Side-chain changes in a minibinder against a tRNA methyltransferase

The binder covers a mixed surface of helices and loops on the tRNA (guanine-N(7)-)-methyltransferase of Dictyoglomus. A helical stretch presents tyrosine, tryptophan and leucine beside two lysines, while nearby loops offer prolines, a histidine and more charged groups.

Target sequence: MILNQKSNYFLDWKEVFENENPIFLEIGMGNGEFIVHMAKENLNANFIGIDVSKEIFRKAVSRVKRSGLKNIRLMRIEGSEFLCKFVKSETLSGVYINFPDPWHKKSHKERRLVNEPFIYLVSDRLKNEGIFIFVSDNEEYTKSVWGLLKKFDNFSPLWDHGLRRDFPEYYKTKYARKWLALGLPIYYIGFKKTGNIEIPEYVKEYYPLLNLSKEDLYMPLVEFKIKKEKSSEFIKDILSILPKGLIYRDKNALIKVLDFYYNEESIIADIVCVEGSFRQRFFLDISLKKEVLKISIHDSDDPDPTFGIHKTLAIFASILKEKFTGLELLQNTTRIKEV

Starting binder, 94 residues: MSQREKERAIKRALNFFFRTRDAEKALRLAKRLAGDDRKLYRLIANILRRLKKIYEKDEEDGEDDDEVRWEARRVVRHFLGRNGLENVRFDVDN

Here is the predicted structure of the unmutated complex.
Amino acid sequence: MILNQKSNYFLDWKEVFENENPIFLEIGMGNGEFIVHMAKENLNANFIGIDVSKEIFRKAVSRVKRSGLKNIRLMRIEGSEFLCKFVKSETLSGVYINFPDPWHKKSHKERRLVNEPFIYLVSDRLKNEGIFIFVSDNEEYTKSVWGLLKKFDNFSPLWDHGLRRDFPEYYKTKYARKWLALGLPIYYIGFKKTGNIEIPEYVKEYYPLLNLSKEDLYMPLVEFKIKKEKSSEFIKDILSILPKGLIYRDKNALIKVLDFYYNEESIIADIVCVEGSFRQRFFLDISLKKEVLKISIHDSDDPDPTFGIHKTLAIFASILKEKFTGLELLQNTTRIKEV
Amino acid sequence: MSQREKERAIKRALNFFFRTRDAEKALRLAKRLAGDDRKLYRLIANILRRLKKIYEKDEEDGEDDDEVRWEARRVVRHFLGRNGLENVRFDVDN
């Protein structure tokens, strides 16, 4: 019932559900009312529900357990991350997004789930004839999403123009019924995928997880052999020259060092890495054992090994090699070979 | 009324409602704050009447306080957004 977020990329959904039935995803499932209704009415289909809120997710889990339905799986995860990591091309028969956060302040609209890169991502993960359904109580967000979908030649409307306000056949949750009882409108967008298109490079930069292959899922490390055996003093010497704050910025990425922690044998750096829309915080470990100085991801963390992770190690390795003599490179498993 | 004066009036009326849960007193406050601005009063009244319905609880309905607050925020944002008042702050947790 509950999927483990630390599973391998690109789950085998036939194995997960133990059948080959069509698969539908609800992003932002809330308390699970919609997904349970859909699964109950469609026993020959499989449903995946995701949400980011721990408290809301717990309520959905409880509801699904009470339902006794076996064609539902739940994961606590952000929508674009789920699509990037666990869904291969042409897997989904449909995507439902009911009442997403509109981020109505102009300065916050960049936080919206549904934007042009997201439509490319969903397009890739849908089968041909797969559906995209967006239901909202916010007119401006609806018009924005509708305008985006009309620009895509590989989507066609499911009803007149792909937008409607009256939809008696669409299941109304308790919230939707209360909203309508207040005399307030609901907007329904529906489109069907009609063909494949290429994901543009700027979308792959926006979603760096799209660039990872199965071969890329290892944690990188860098090791040096040192000629001097000054373990306790050398750790302090290293610490004295390591930078805090912004250590890398380009068009699509930034890397910041927030703080350091240390003892006689090691330094831990608290790192924030932002790449396009993807943010990771992790500990970098710099440890000295005998004559080997190792730069690696601390054992307490398991970040996705994106460019930014590899670049972090390479930057620290480069700083150490520049500032200290007698470091001989023993191993560099990063994708950045010039340290 | 200036944009700033409208925003302040709305904020005060909404925060009063969320603190007291008394829509009738909040409406009277809104009438005083809006003065001769009938459009502003009508906007606040539309919001408060719907908030009243949202917060009218039946213990047998099984409504969660978090769900009610979420619904209230969406109603307020609907009306404020349609009227160019999206930056007004309010606190449903009072």

All structures and binding effects described here come from calculation, not experiment. The binder meets the target mainly through helices 3 and 4 and the loop between them. Each mutant is built on, and compared with, the best design so far, called the reference.

What does E63D/V92I do to the starting design?

Prediction: The mutant ranks about the same, and the reference stays. In the binder's loop, the shorter D63 keeps both salt bridges to target K174 and K178, though it stops packing against K174. Binder position 92 makes no lasting contact as either residue.

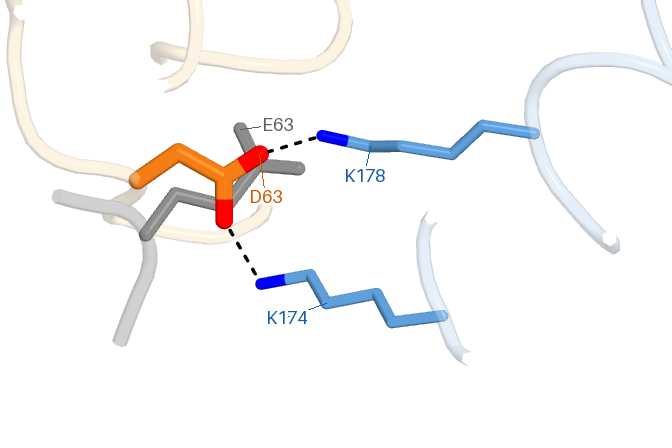
E63D beside target K174 and K178, with the old side chain gray, the new one orange and target residues blue. In every panel, a dashed line is a polar contact in that particular model; the text goes by what most predictions agree on, which may be fewer bonds.

How does E63Y/V75W compare?

Prediction: It is expected to be a far weaker binder and is set aside. No reliable bound arrangement emerges, so only the old contacts offer clues. Tyrosine removes the charge that pairs with target K174 and K178, while tryptophan may be too bulky where V75, on binder helix 4, meets target W179. Either change could be responsible.

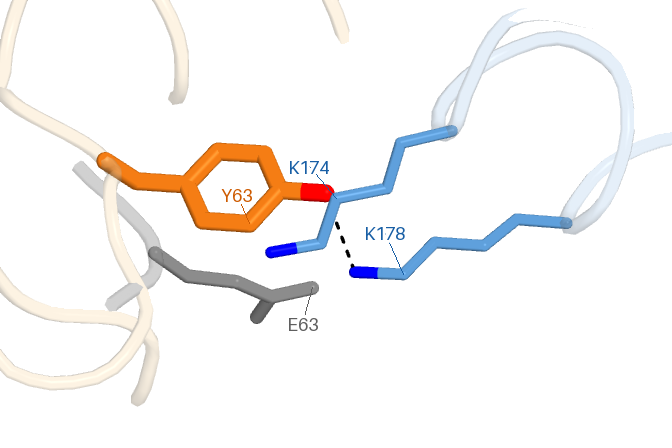
E63Y with target K174 and K178.

What follows from D61E/W70F?

Prediction: The modelled interaction gets weaker, and neither change is kept. Position 61, on binder helix 3, loses a marginal contact with target K174. On helix 4, F70 still lies against target Y175, but its smaller ring may cover that surface less well. This pair alone cannot separate the two effects.

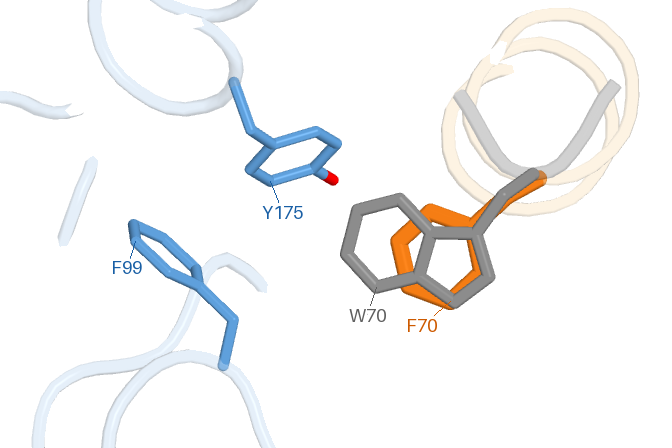
W70F with target F99 and Y175.

Where does E67L/W70K rank?

Prediction: Far lower, so the reference stands. Both changes lie on binder helix 4, where E67 only grazes target N31 and W70 rests against target Y175. The mutant cannot be placed with confidence. Trading an aromatic face for a positive charge near the target's lysines is a plausible cause, although E67L may contribute.

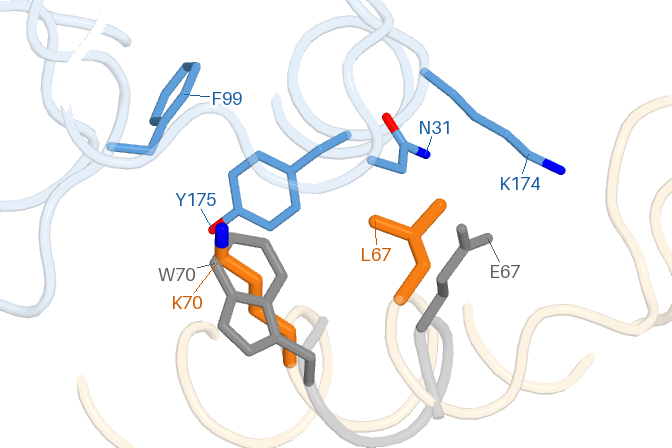
E67L/W70K with target N31, F99, K174 and Y175.

What happens with D66F/E71K?

Prediction: Predicted affinity falls sharply, and the pair is dropped. On the reference's helix 4, D66 has no regular partner, but E71 packs against target Y175 and K178 and forms a salt bridge with the latter. Reversing that charge probably turns attraction into repulsion, though the mutant yields no dependable complex in which to check.

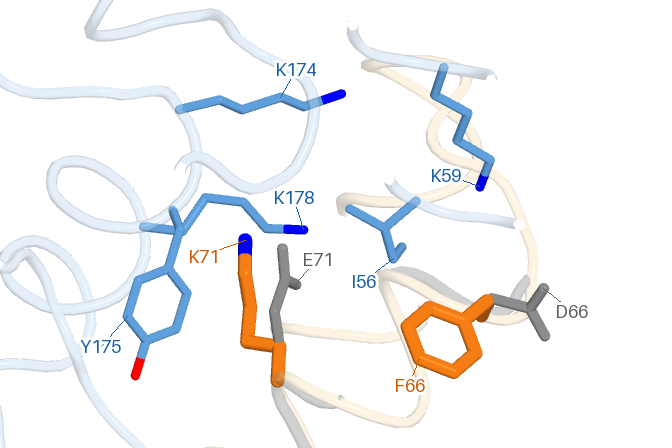
D66F/E71K laid onto the reference's pose, with target I56, K59, K174, Y175 and K178.

What is the effect of K53Y?

Prediction: The mutant ranks higher and becomes the reference. On binder helix 3, K53 touches target L182, whereas Y53 reaches both A181 and L182. A broad, uncharged ring plausibly suits this nonpolar patch better. Elsewhere, binder K57, D66 and R74 gain contacts with target K178, K59 and Y175 respectively, while binder R50 loses target L184.

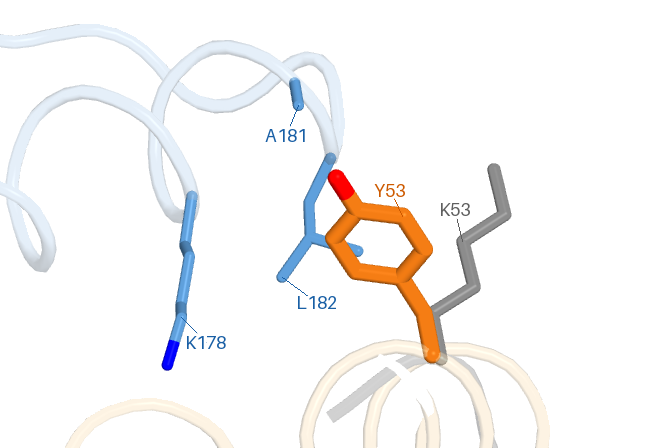
K53Y with target K178, A181 and L182.

How does I54V/H78F fare?

Prediction: The modelled interaction gets much weaker, and the reference is unchanged. On binder helix 3, the shorter V54 scarcely reaches target L182. On helix 4, F78 keeps the histidine's contacts with target W179 and L184 and adds P185. Binder D66 loses a salt bridge while R82 gains one. Looser packing at position 54 or loss of the histidine's polar ring could account for the result.

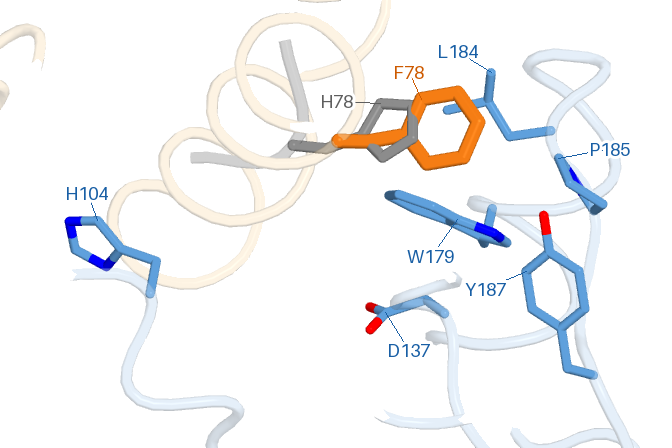
H78F with target H104, D137, W179, L184, P185 and Y187.

What comes of D58G/N87D?

Prediction: Predicted affinity rises, and both changes carry forward. G58, on binder helix 3, brushes target K178, and binder I54 now packs against that lysine too. In the binder's loop, D87 touches target K105 less than the asparagine does, though its charge may suit the neighbourhood. These small shifts do not clearly explain the gain.

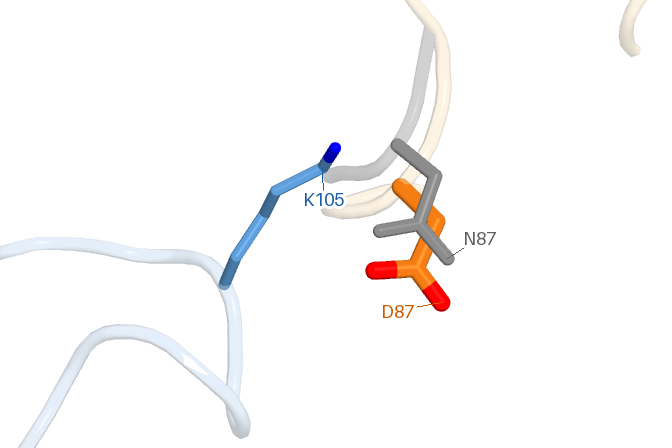
N87D with target K105.

How does the design respond to R50E/K57Q?

Prediction: It ranks far lower, and the changes are discarded. On binder helix 3, E50 still meets target L182 and Q57 still meets target K178. However, binder I54 loses target L182 and binder F79 loses target L184, even as binder V75 picks up L182. The altered charge may shift how the two helices sit on these leucines.

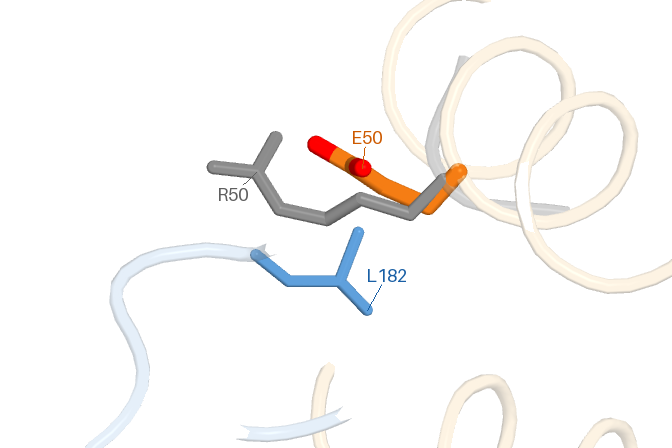
R50E with target L182.

What does E67W/E71Y do?

Prediction: This mutant is expected to be a much weaker binder and is not kept. On binder helix 4, W67 trades a hydrogen bond to target N31 for packing against K174, Y175 and K178. Binder Y71 reaches target W179, L182 and the K178 backbone, but gives up the glutamate's salt bridge. Meanwhile binder R50 and Y53 lose contacts, suggesting that the large rings crowd out helix 3. New local contacts need not improve the whole interface.

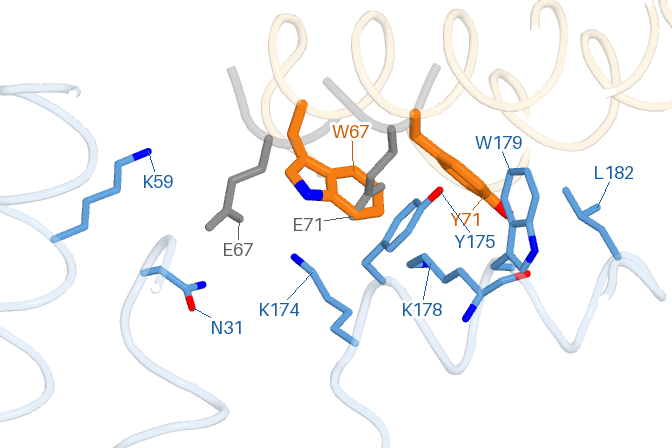
E67W/E71Y with target N31, K59, K174, Y175, K178, W179 and L182.

Where does E63M/E67D stand?

Prediction: Predicted affinity falls steeply, so the reference holds. In the binder's loop, M63 replaces a salt bridge to target K178 with a glancing touch. Binder D67 exchanges the hydrogen bond to target N31 for a salt bridge to K59. Since aspartate is tolerated at position 63, losing the charge there is a reasonable suspect, but neither change is isolated.

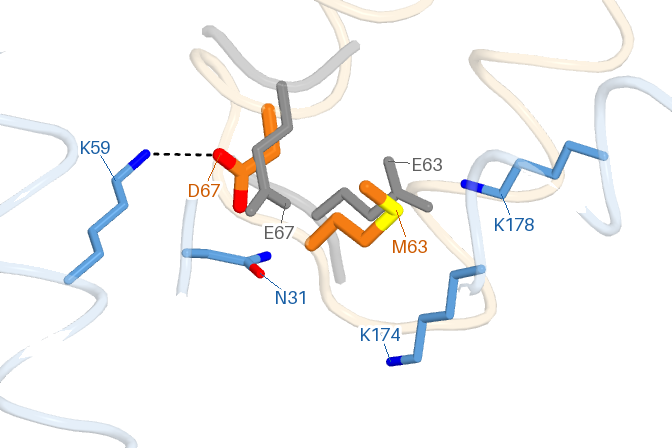
E63M/E67D with target N31, K59, K174 and K178.

What does W70F do by itself?

Prediction: It ranks lower, and tryptophan stays. F70 retains contact with target Y175, but binder R74 loses its packing against target F99, as does binder I54 against target K178. The larger ring may help seat the surrounding interface, and its loss could also explain the D61E/W70F result.

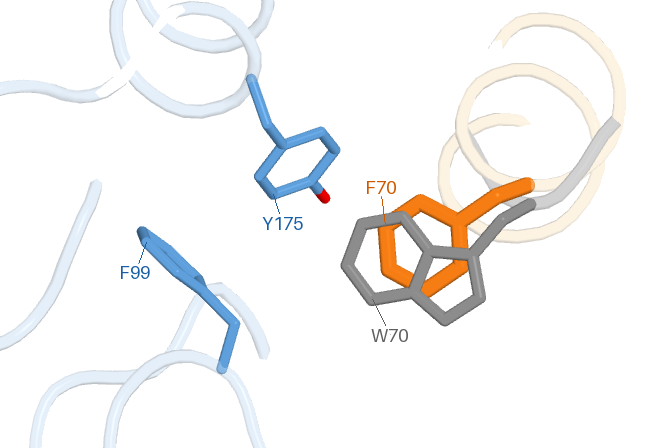
W70F beside target F99 and Y175.

How does R77W/R89D compare?

Prediction: The modelled interaction gets stronger, making this mutant the reference. On binder helix 4, W77 keeps the packing against target H104, adds a hydrogen bond to it and reaches P102. In the binder's loop, D89 forms a salt bridge with target K105, where arginine has no steady partner. Both changes look complementary, and either may outweigh the contacts lost elsewhere, including binder E67's hydrogen bond to target N31.

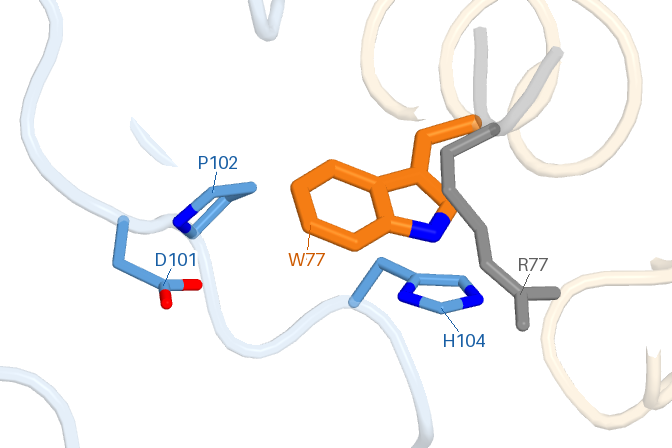
R77W with target D101, P102 and H104.

What follows from V75I?

Prediction: Predicted affinity is essentially unchanged, and valine stays. Either side chain on binder helix 4 rests against target W179. The extra carbon seems to fit without benefit, even though binder I54 regains target K178.

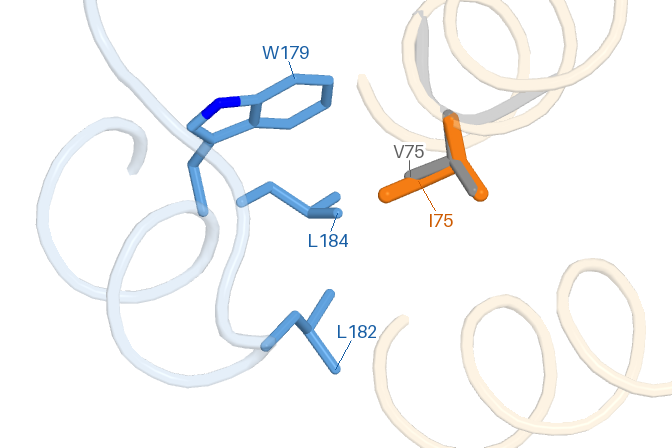
V75I with target W179, L182 and L184.

What is the effect of F79L?

Prediction: The mutant is expected to be a weaker binder and is set aside. F79, on binder helix 4, packs against target L184, which leucine hardly reaches. Binder R74 also loses packing with target D137, and binder E86 with target H104 and K106. The ring's reach probably helps hold this part of the helix in place.

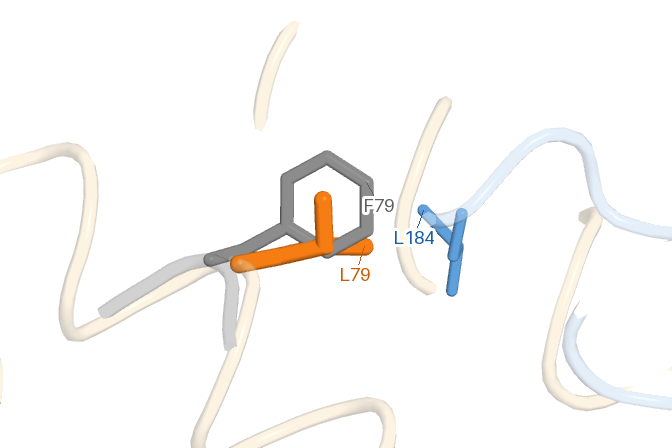
F79L with target L184.

The best design overall carries K53Y/D58G/R77W/N87D/R89D. It ranks far higher than the start, and its interface is predicted with confidence.

Final sequence: MSQREKERAIKRALNFFFRTRDAEKALRLAKRLAGDDRKLYRLIANILRRLKYIYEKGEEDGEDDDEVRWEARRVVWHFLGRNGLEDVDFDVDN

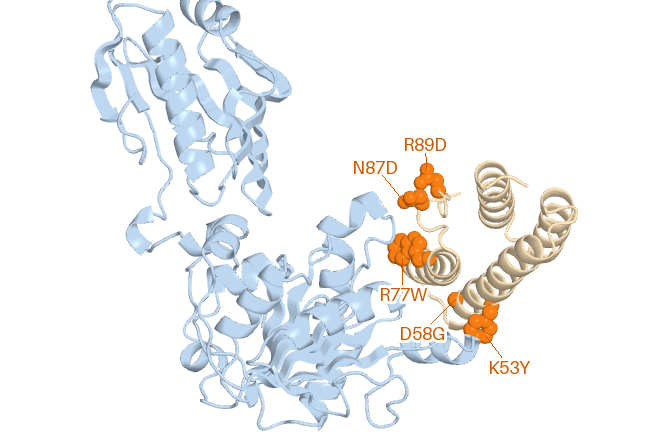
The whole final complex, with the target pale blue, the binder pale orange and side chains that differ from the start as orange spheres.

Against this target, the predictions favor fitted nonpolar contacts bordered by acidic side chains. Single changes support binder Y53 against target L182, W70 against target F99 and Y175, and F79 against target L184. Valine or isoleucine serves at binder position 75, facing target W179. Binder R74, never varied, links to target D137 and the backbone of F99 and P100.

Paired changes add less certain preferences: binder W77 beside target P102 and H104, acids at positions 63 and 71 facing target K178, and an acid at 89 facing target K105. They also favor the binder's G58/D87 pair and retaining R50, I54, K57 and H78. The predictions argue against smaller side chains at binder positions 70 and 79 and, more tentatively, against lysine at 70 or 71 and bulky rings at 67, 71 or 75.